Nanobody variants against a Bacillaceae hydrolase

The target is a hydrolase from Bacillaceae, possibly a single domain of it: MERYTYYVTMETGQIHREPFDEQVKYYEVLASEHEIHEIERLFEELHNTEYSPDAYTSPLNEKKTQEHRNKQQLILDKIFVSIYELGTEPTKEEIRTMNGLNQRV

The starting nanobody, numbered sequentially rather than by an antibody scheme: EVQLVESGGGLVQPGGSLTLSCAASGFTNIIGKMAWYRQAPGKKRELVAGISTIGNTEYMDSVKGRFTISRDNAKNSVYLQMNSLRAEDTAVYYCAALEINYNTMTLYWGQGTLVTVSS

Predicted starting complex, target first:
């Protein structure tokens, strides 16, 4: 199974095969096509839960069940774990630094 | 409370085999990569083998072909099958697990289990 470098954008769920100048943050991962499809499936699953980065202002958000919010968070966490696990070493180091972990894992 | 409990260490003859097990409990976030490290007297702790949540594995060069890491996500457990053991494999083996979400990353360690390969 061949692996290629991909660039993953968390805010849009877009994944590209080439580096690009974007105003949006991306993460560099080294992954097979199957592994990328699994990340895409997770972004699709997240989209199907009506996730929006701007949803923090929804006037009806208190009526969304806590179960729905927990589901959205779990999907986001799975995406993040996948990006970290498939990340190139610079990507992993960046994420570890953001989270205050100084041990290489 | 978070716990990693290793088992399976012991004394074995060169060429022998052992299976190490590690059970993780008490995690409230996703357990990401699980791994085995080892530390021999006077040496730095070194990564022996790691396995991601989706089953991607890595091995240090000296154990490739002899050791096999596996995990059971339903049990939050990781295993290390060690075959064709050599004197240089003598070490305390540590289970490690990465608890992860987008805000936090914490690496947890077990107490260690001693593997002695007598020559």
């Amino acid at each position: 199974m061949e692996r290629y470098t991909y660039y993953v954008t968390m805010e849009t769920g877009q994944i590209h095969r080439e580096p690009f100048d974007e105003q949006v943050k991306y993460y560099e991962v080294l992954a097979s096509e199957h592994e990328i499809h699994e990340i895409e499936r997770l972004f699709e699953e997240l989209h199907n839960t009506e996730y929006s980065p701007d949803a923090y202002t929804s006037p009806l958000n208190e009526k969304k069940t806590q179960e729905h919010r927990n589901k959205q968070q779990l999907i986001l966490d799975k995406i993040f774990v996948s990006i970290y696990e498939l990340g190139t070493e610079p990507t992993k180091e960046e994420i570890r630094t953001m989270n205050g972990l100084n041990q290489r894992v | 409370e978070v716990q990693l409990v290793e088992s399976g260490g012991g004394l074995v003859q060169p060429g022998g085999s052992l299976t190490l097990s590690c059970a993780a409990s008490g995690f409230t976030n996703i357990i990401g990569k699980m791994a085995w490290y080892r530390q021999a007297p006077g040496k730095k702790r070194e990564l022996v083998a790691g396995i991601s949540t989706i089953g991607n594995t890595e091995y240090m060069d000296s154990v490739k072909g002899r050791f096999t890491i596996s995990r059971d996500n339903a049990k939050n457990s990781v295993y290390l099958q060690m075959n064709s053991l050599r004197a240089e494999d003598t070490a305390v083996y540590y289970c490690a697990a990465l608890e992860i979400n987008y805000n936090t990353m914490t690496l947890y360690w077990g107490q260690g289990t001693l593997v002695t390969v007598s020559s």

All structures and binding effects here are computed, not measured, and may be mistaken.

What happens if the binder takes L107E? Its L107, in the CDR3 loop, rests against target Q103 and V105.

Result: The calculation disfavors it and finds no reliable binding arrangement. A charged group is probably a poor partner for the nonpolar V105.

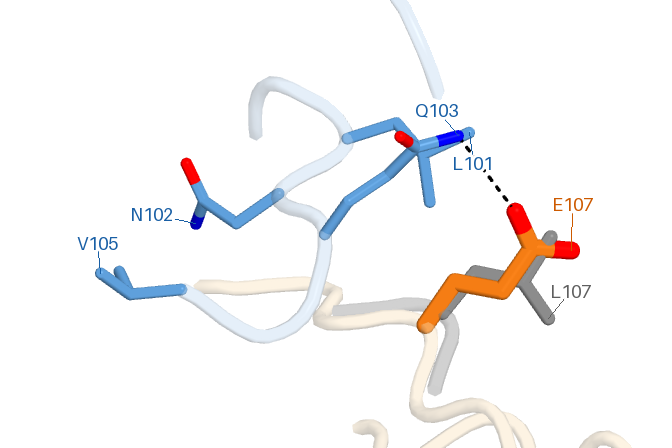
L107E with target L101, N102, Q103 and V105, the old side chain in gray, the new in orange and target residues in blue. Throughout, dashed lines are the polar contacts of just the one model drawn; only those that persist from model to model count as bonds in the text.

Does an aromatic ring, L107Y, suit the same spot by target Q103 and V105?

Result: It too is disfavored, with its placement uncertain. Tyrosine may be too bulky or too polar here.

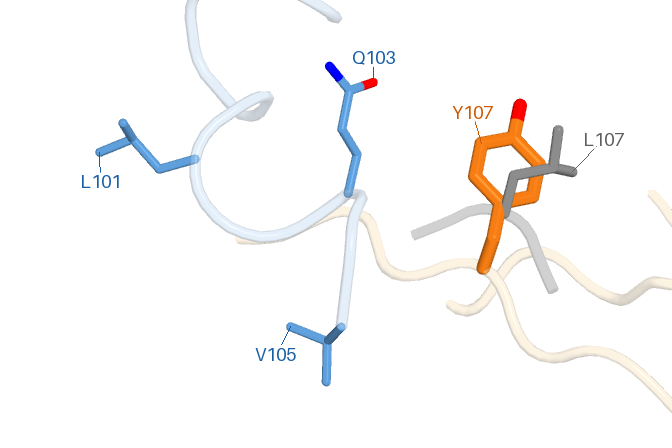
L107Y with target L101, Q103 and V105.

How does M105T fare? This CDR3 methionine nestles among target Y84, I95, R96, N99 and L101.

Result: Threonine is disfavored, and no dependable complex emerges. A short, polar side chain likely cannot fill the space methionine occupies.

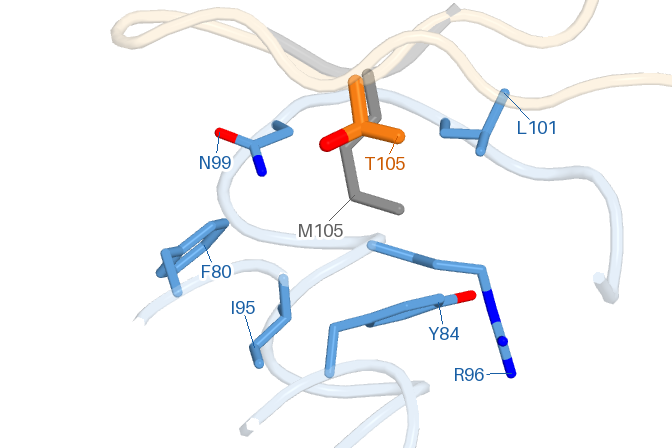
M105T overlaid on the earlier pose, with target Y84, I95, R96, N99 and L101.

What about T53M, in CDR2? Binder T53 lies against target E85 and hydrogen-bonds to it through both backbone and side chain.

Result: The change is disfavored and leaves the docking in doubt. Losing the hydroxyl that bonds to the carboxylate is a plausible cause.

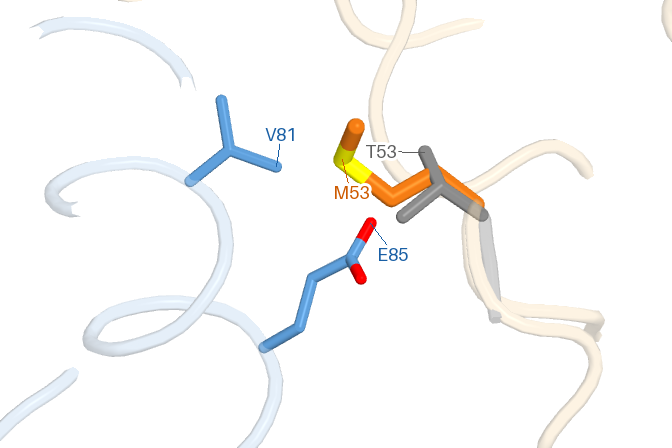
T53M overlaid on the earlier pose, with target V81 and E85.

What does N101V do, where the CDR3 asparagine only grazes target D77 and F80?

Result: The calculation disfavors valine and cannot place the binder with confidence. Such faint original contacts do little to explain why.

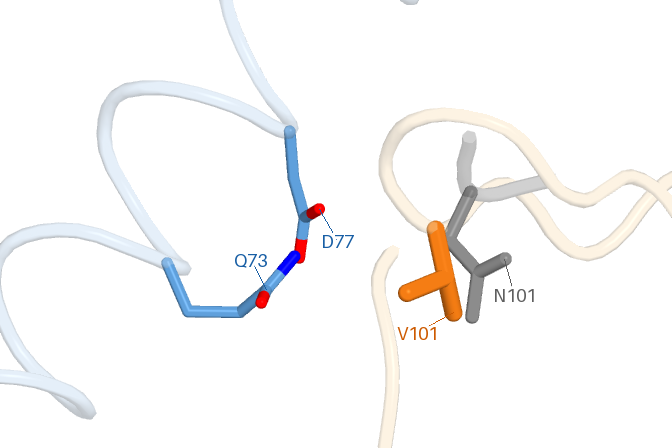
N101V with target Q73 and D77.

How about L98T? In CDR3, L98 presses against target Y84 and V105.

Result: This step is disfavored, with no trustworthy pose. Threonine presumably offers those two side chains too little nonpolar surface.

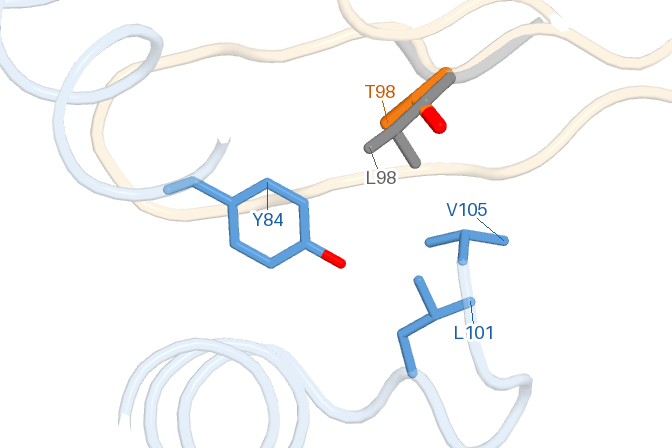
L98T overlaid on the earlier pose, with target Y84, L101 and V105.

And T104I, at a CDR3 threonine that just brushes target N99?

Result: Isoleucine is disfavored, and the binding geometry is unresolved. The position may prefer something small and polar, though the contacts do not establish that.

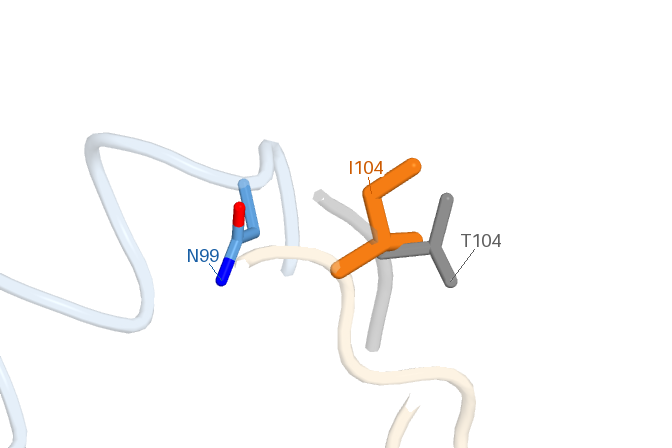
T104I overlaid on the earlier pose, with target N99.

What comes of G32D+L107I? G32, in CDR1, lightly touches target V81 and E85, while binder L107 sits on target Q103 and V105.

Result: The pair is disfavored and yields no convincing complex. An acid near E85 or the altered branching at 107 could be responsible, but the two effects cannot be separated.

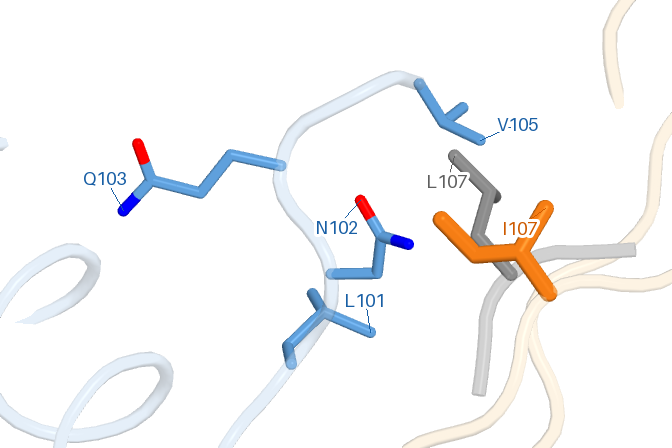
L107I with target L101, N102, Q103 and V105.

What if M105W puts a larger side chain where the binder's methionine meets target Y84, I95, R96, N99 and L101?

Result: The calculation disfavors tryptophan and leaves its contacts uncertain. Since threonine also loses, the site seems to suit methionine's intermediate size and flexibility.

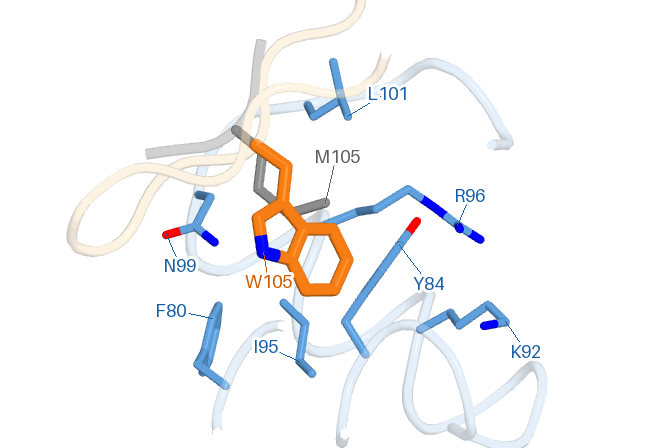
M105W overlaid on the earlier pose, with target Y84, I95, R96, N99 and L101.

How does an isomer swap, I30L, turn out? I30, in CDR1, lies along a target helix at L74, D77, K78 and V81.

Result: Leucine is disfavored, without a reliable pose. The two residues have the same size, so shape probably matters here.

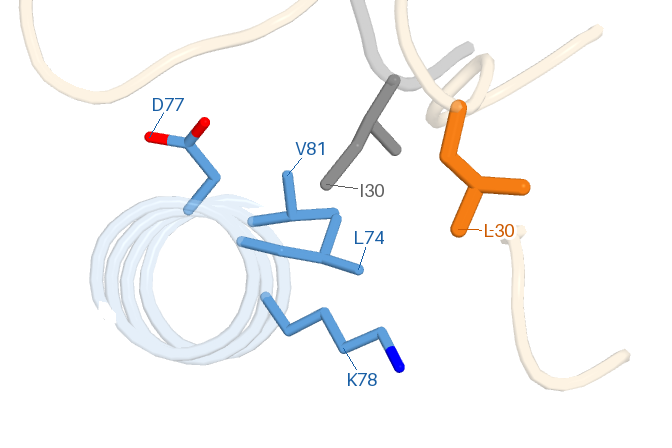
I30L overlaid on the earlier pose, with target L74, D77, K78 and V81.

What does an added methyl group do in S52T? This CDR2 serine leans on target E85.

Result: The calculation favors it, and S52T is carried forward in the best design so far. Threonine still leans on E85, so no new partner explains the gain. It may fit more snugly or steady the loop.

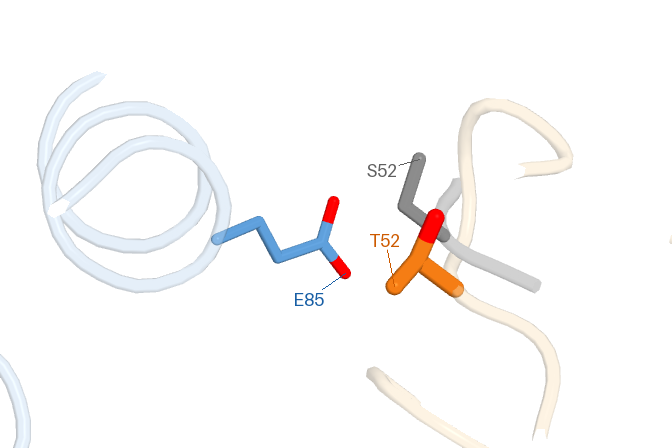
S52T with target E85.

What follows from N56R? In the best design so far, this CDR2 asparagine only skims target R3.

Result: The calculation has no clear preference, so asparagine stays. The arginine forms a salt bridge with target E35 and a hydrogen bond to the backbone of target L30. It also lies against the positive R3, and that repulsion may cancel the gains.

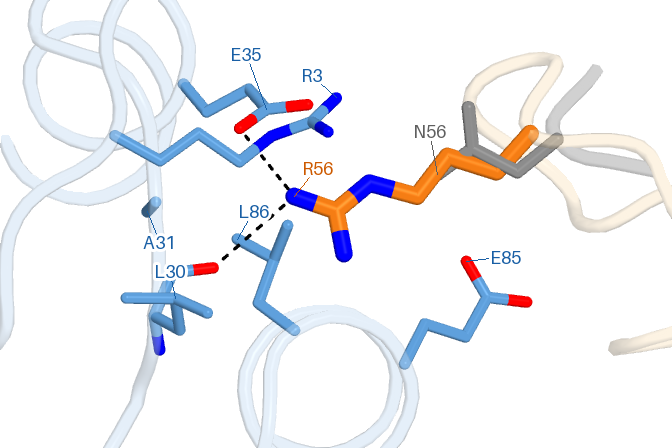
N56R with target R3, L30 and E35.

How does I100M compare? In CDR3, I100 now contacts target F80 and V81.

Result: Methionine is favored and joins S52T in the best design so far. It keeps both contacts and adds target Y84, probably because a longer, flexible chain can reach the aromatic ring.

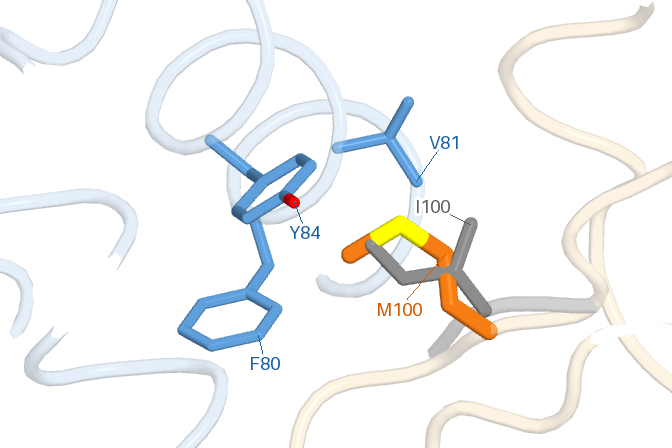
I100M with target F80, V81 and Y84.

What does trimming a methyl group do in T104S? The backbone of binder T104 now hydrogen-bonds to target N99.

Result: Serine is neither favored nor disfavored, and threonine is retained. The bond persists, as is reasonable for one made by the backbone.

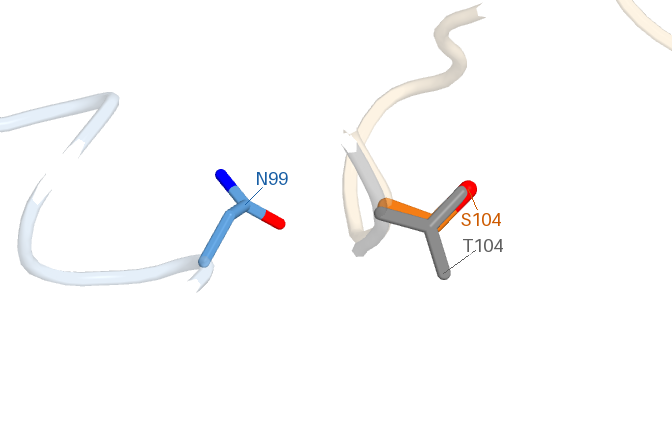
T104S with target N99.

What about N56R+N101S? Binder N56 makes only glancing contact with target R3 and E35, while binder N101 rests on target D77.

Result: The calculation favors the pair, and both enter the best design so far. R56 again bridges to E35, bonds to the target's L30 backbone and lies against the like-charged R3. S101 only grazes target D77 and F80, while binder Y102 gains a contact with target L76. A smaller residue at 101 may let the loop settle. Still, N101S is never tried alone, and N56R was neutral on a different background, so the credit belongs to the pair.

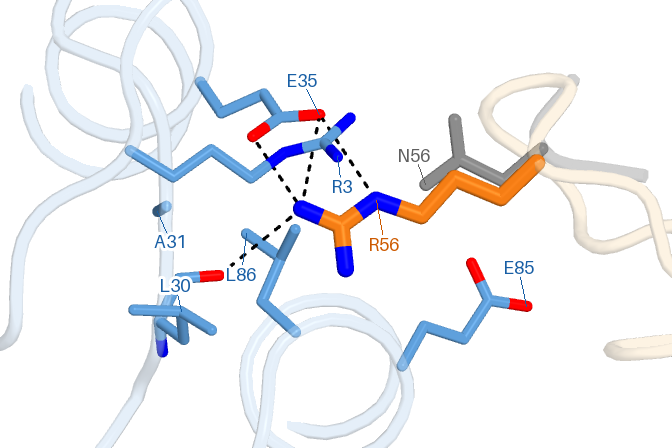
N56R with target R3, L30, A31 and E35.

Where does N29V+S101M lead? N29, in CDR1, brushes target D77, and binder S101 brushes target D77 and F80.

Result: This step is strongly disfavored. V29 has no lasting contact with the target, and M101 scarcely reaches D77. Nonpolar side chains may be left exposed beside an acid, but the contacts hardly account for so large a loss, and neither change can be singled out.

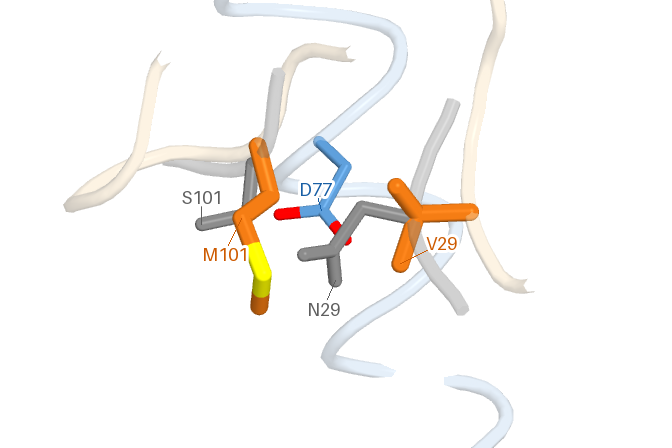
N29V+S101M with target D77.

How does T104S behave with R56 and S101 in the binder? The threonine's backbone still bonds to target N99.

Result: Again the calculation is about indifferent, and T104 stays. Serine keeps the bond, which suggests the methyl group contributes little.

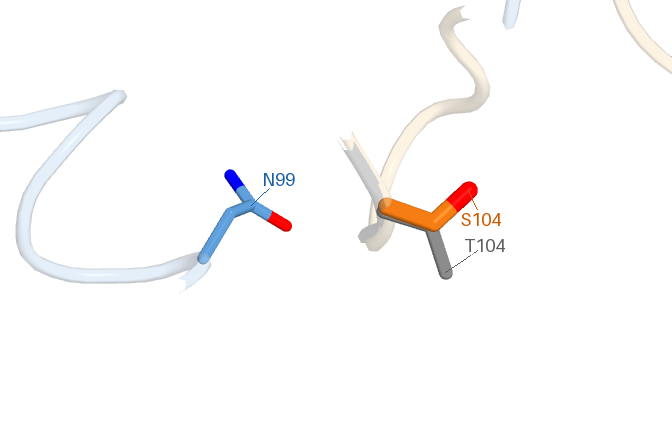
T104S beside target N99.

What does L98Y bring, where the binder's leucine meets target Y84 and V105?

Result: The calculation strongly disfavors it. Tyrosine touches V105 and hydrogen-bonds to its backbone but gives up Y84, and binder M105 loses its contact with target I95. The ring likely disturbs neighboring packing that is worth more than the new bond.

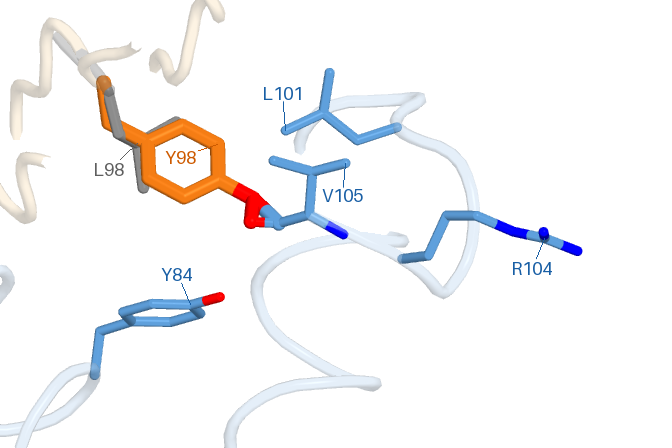
L98Y with target Y84, L101, R104 and V105.

The best design overall carries S52T+N56R+I100M+N101S. The calculation strongly favors it over the start and predicts its interface with confidence.

Its sequence: EVQLVESGGGLVQPGGSLTLSCAASGFTNIIGKMAWYRQAPGKKRELVAGITTIGRTEYMDSVKGRFTISRDNAKNSVYLQMNSLRAEDTAVYYCAALEMSYNTMTLYWGQGTLVTVSS

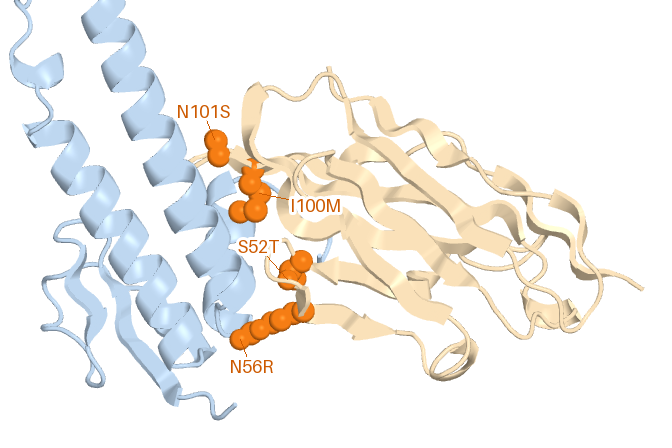
The final complex, with the target in pale blue, the binder in pale orange and side chains that differ from the start as orange spheres.

What, then, does this target want from a binder? The predictions favor closely fitted nonpolar side chains: isoleucine at binder position 30 along the target helix from L74 to V81, methionine at 100 on target V81 and Y84, and methionine at 105 among target Y84, I95 and L101. Leucines at 98 and 107 cover target V105.

On the polar side, they favor binder threonines at 52 and 53 against target E85, and either threonine or serine at 104, whose backbone bonds to target N99. Arginine at 56, reaching target E35, is favored in combination with serine at 101.

They argue against the aromatic replacements tried at binder positions 98, 105 and 107, against shortening 98 or 105 to threonine, and against an acid at 107 or leucine at 30. They also discourage nonpolar replacements at 53, 101 and 104. A new hydrogen bond or salt bridge does not by itself improve predicted binding, and has to be weighed against nearby like charges and any packing it displaces.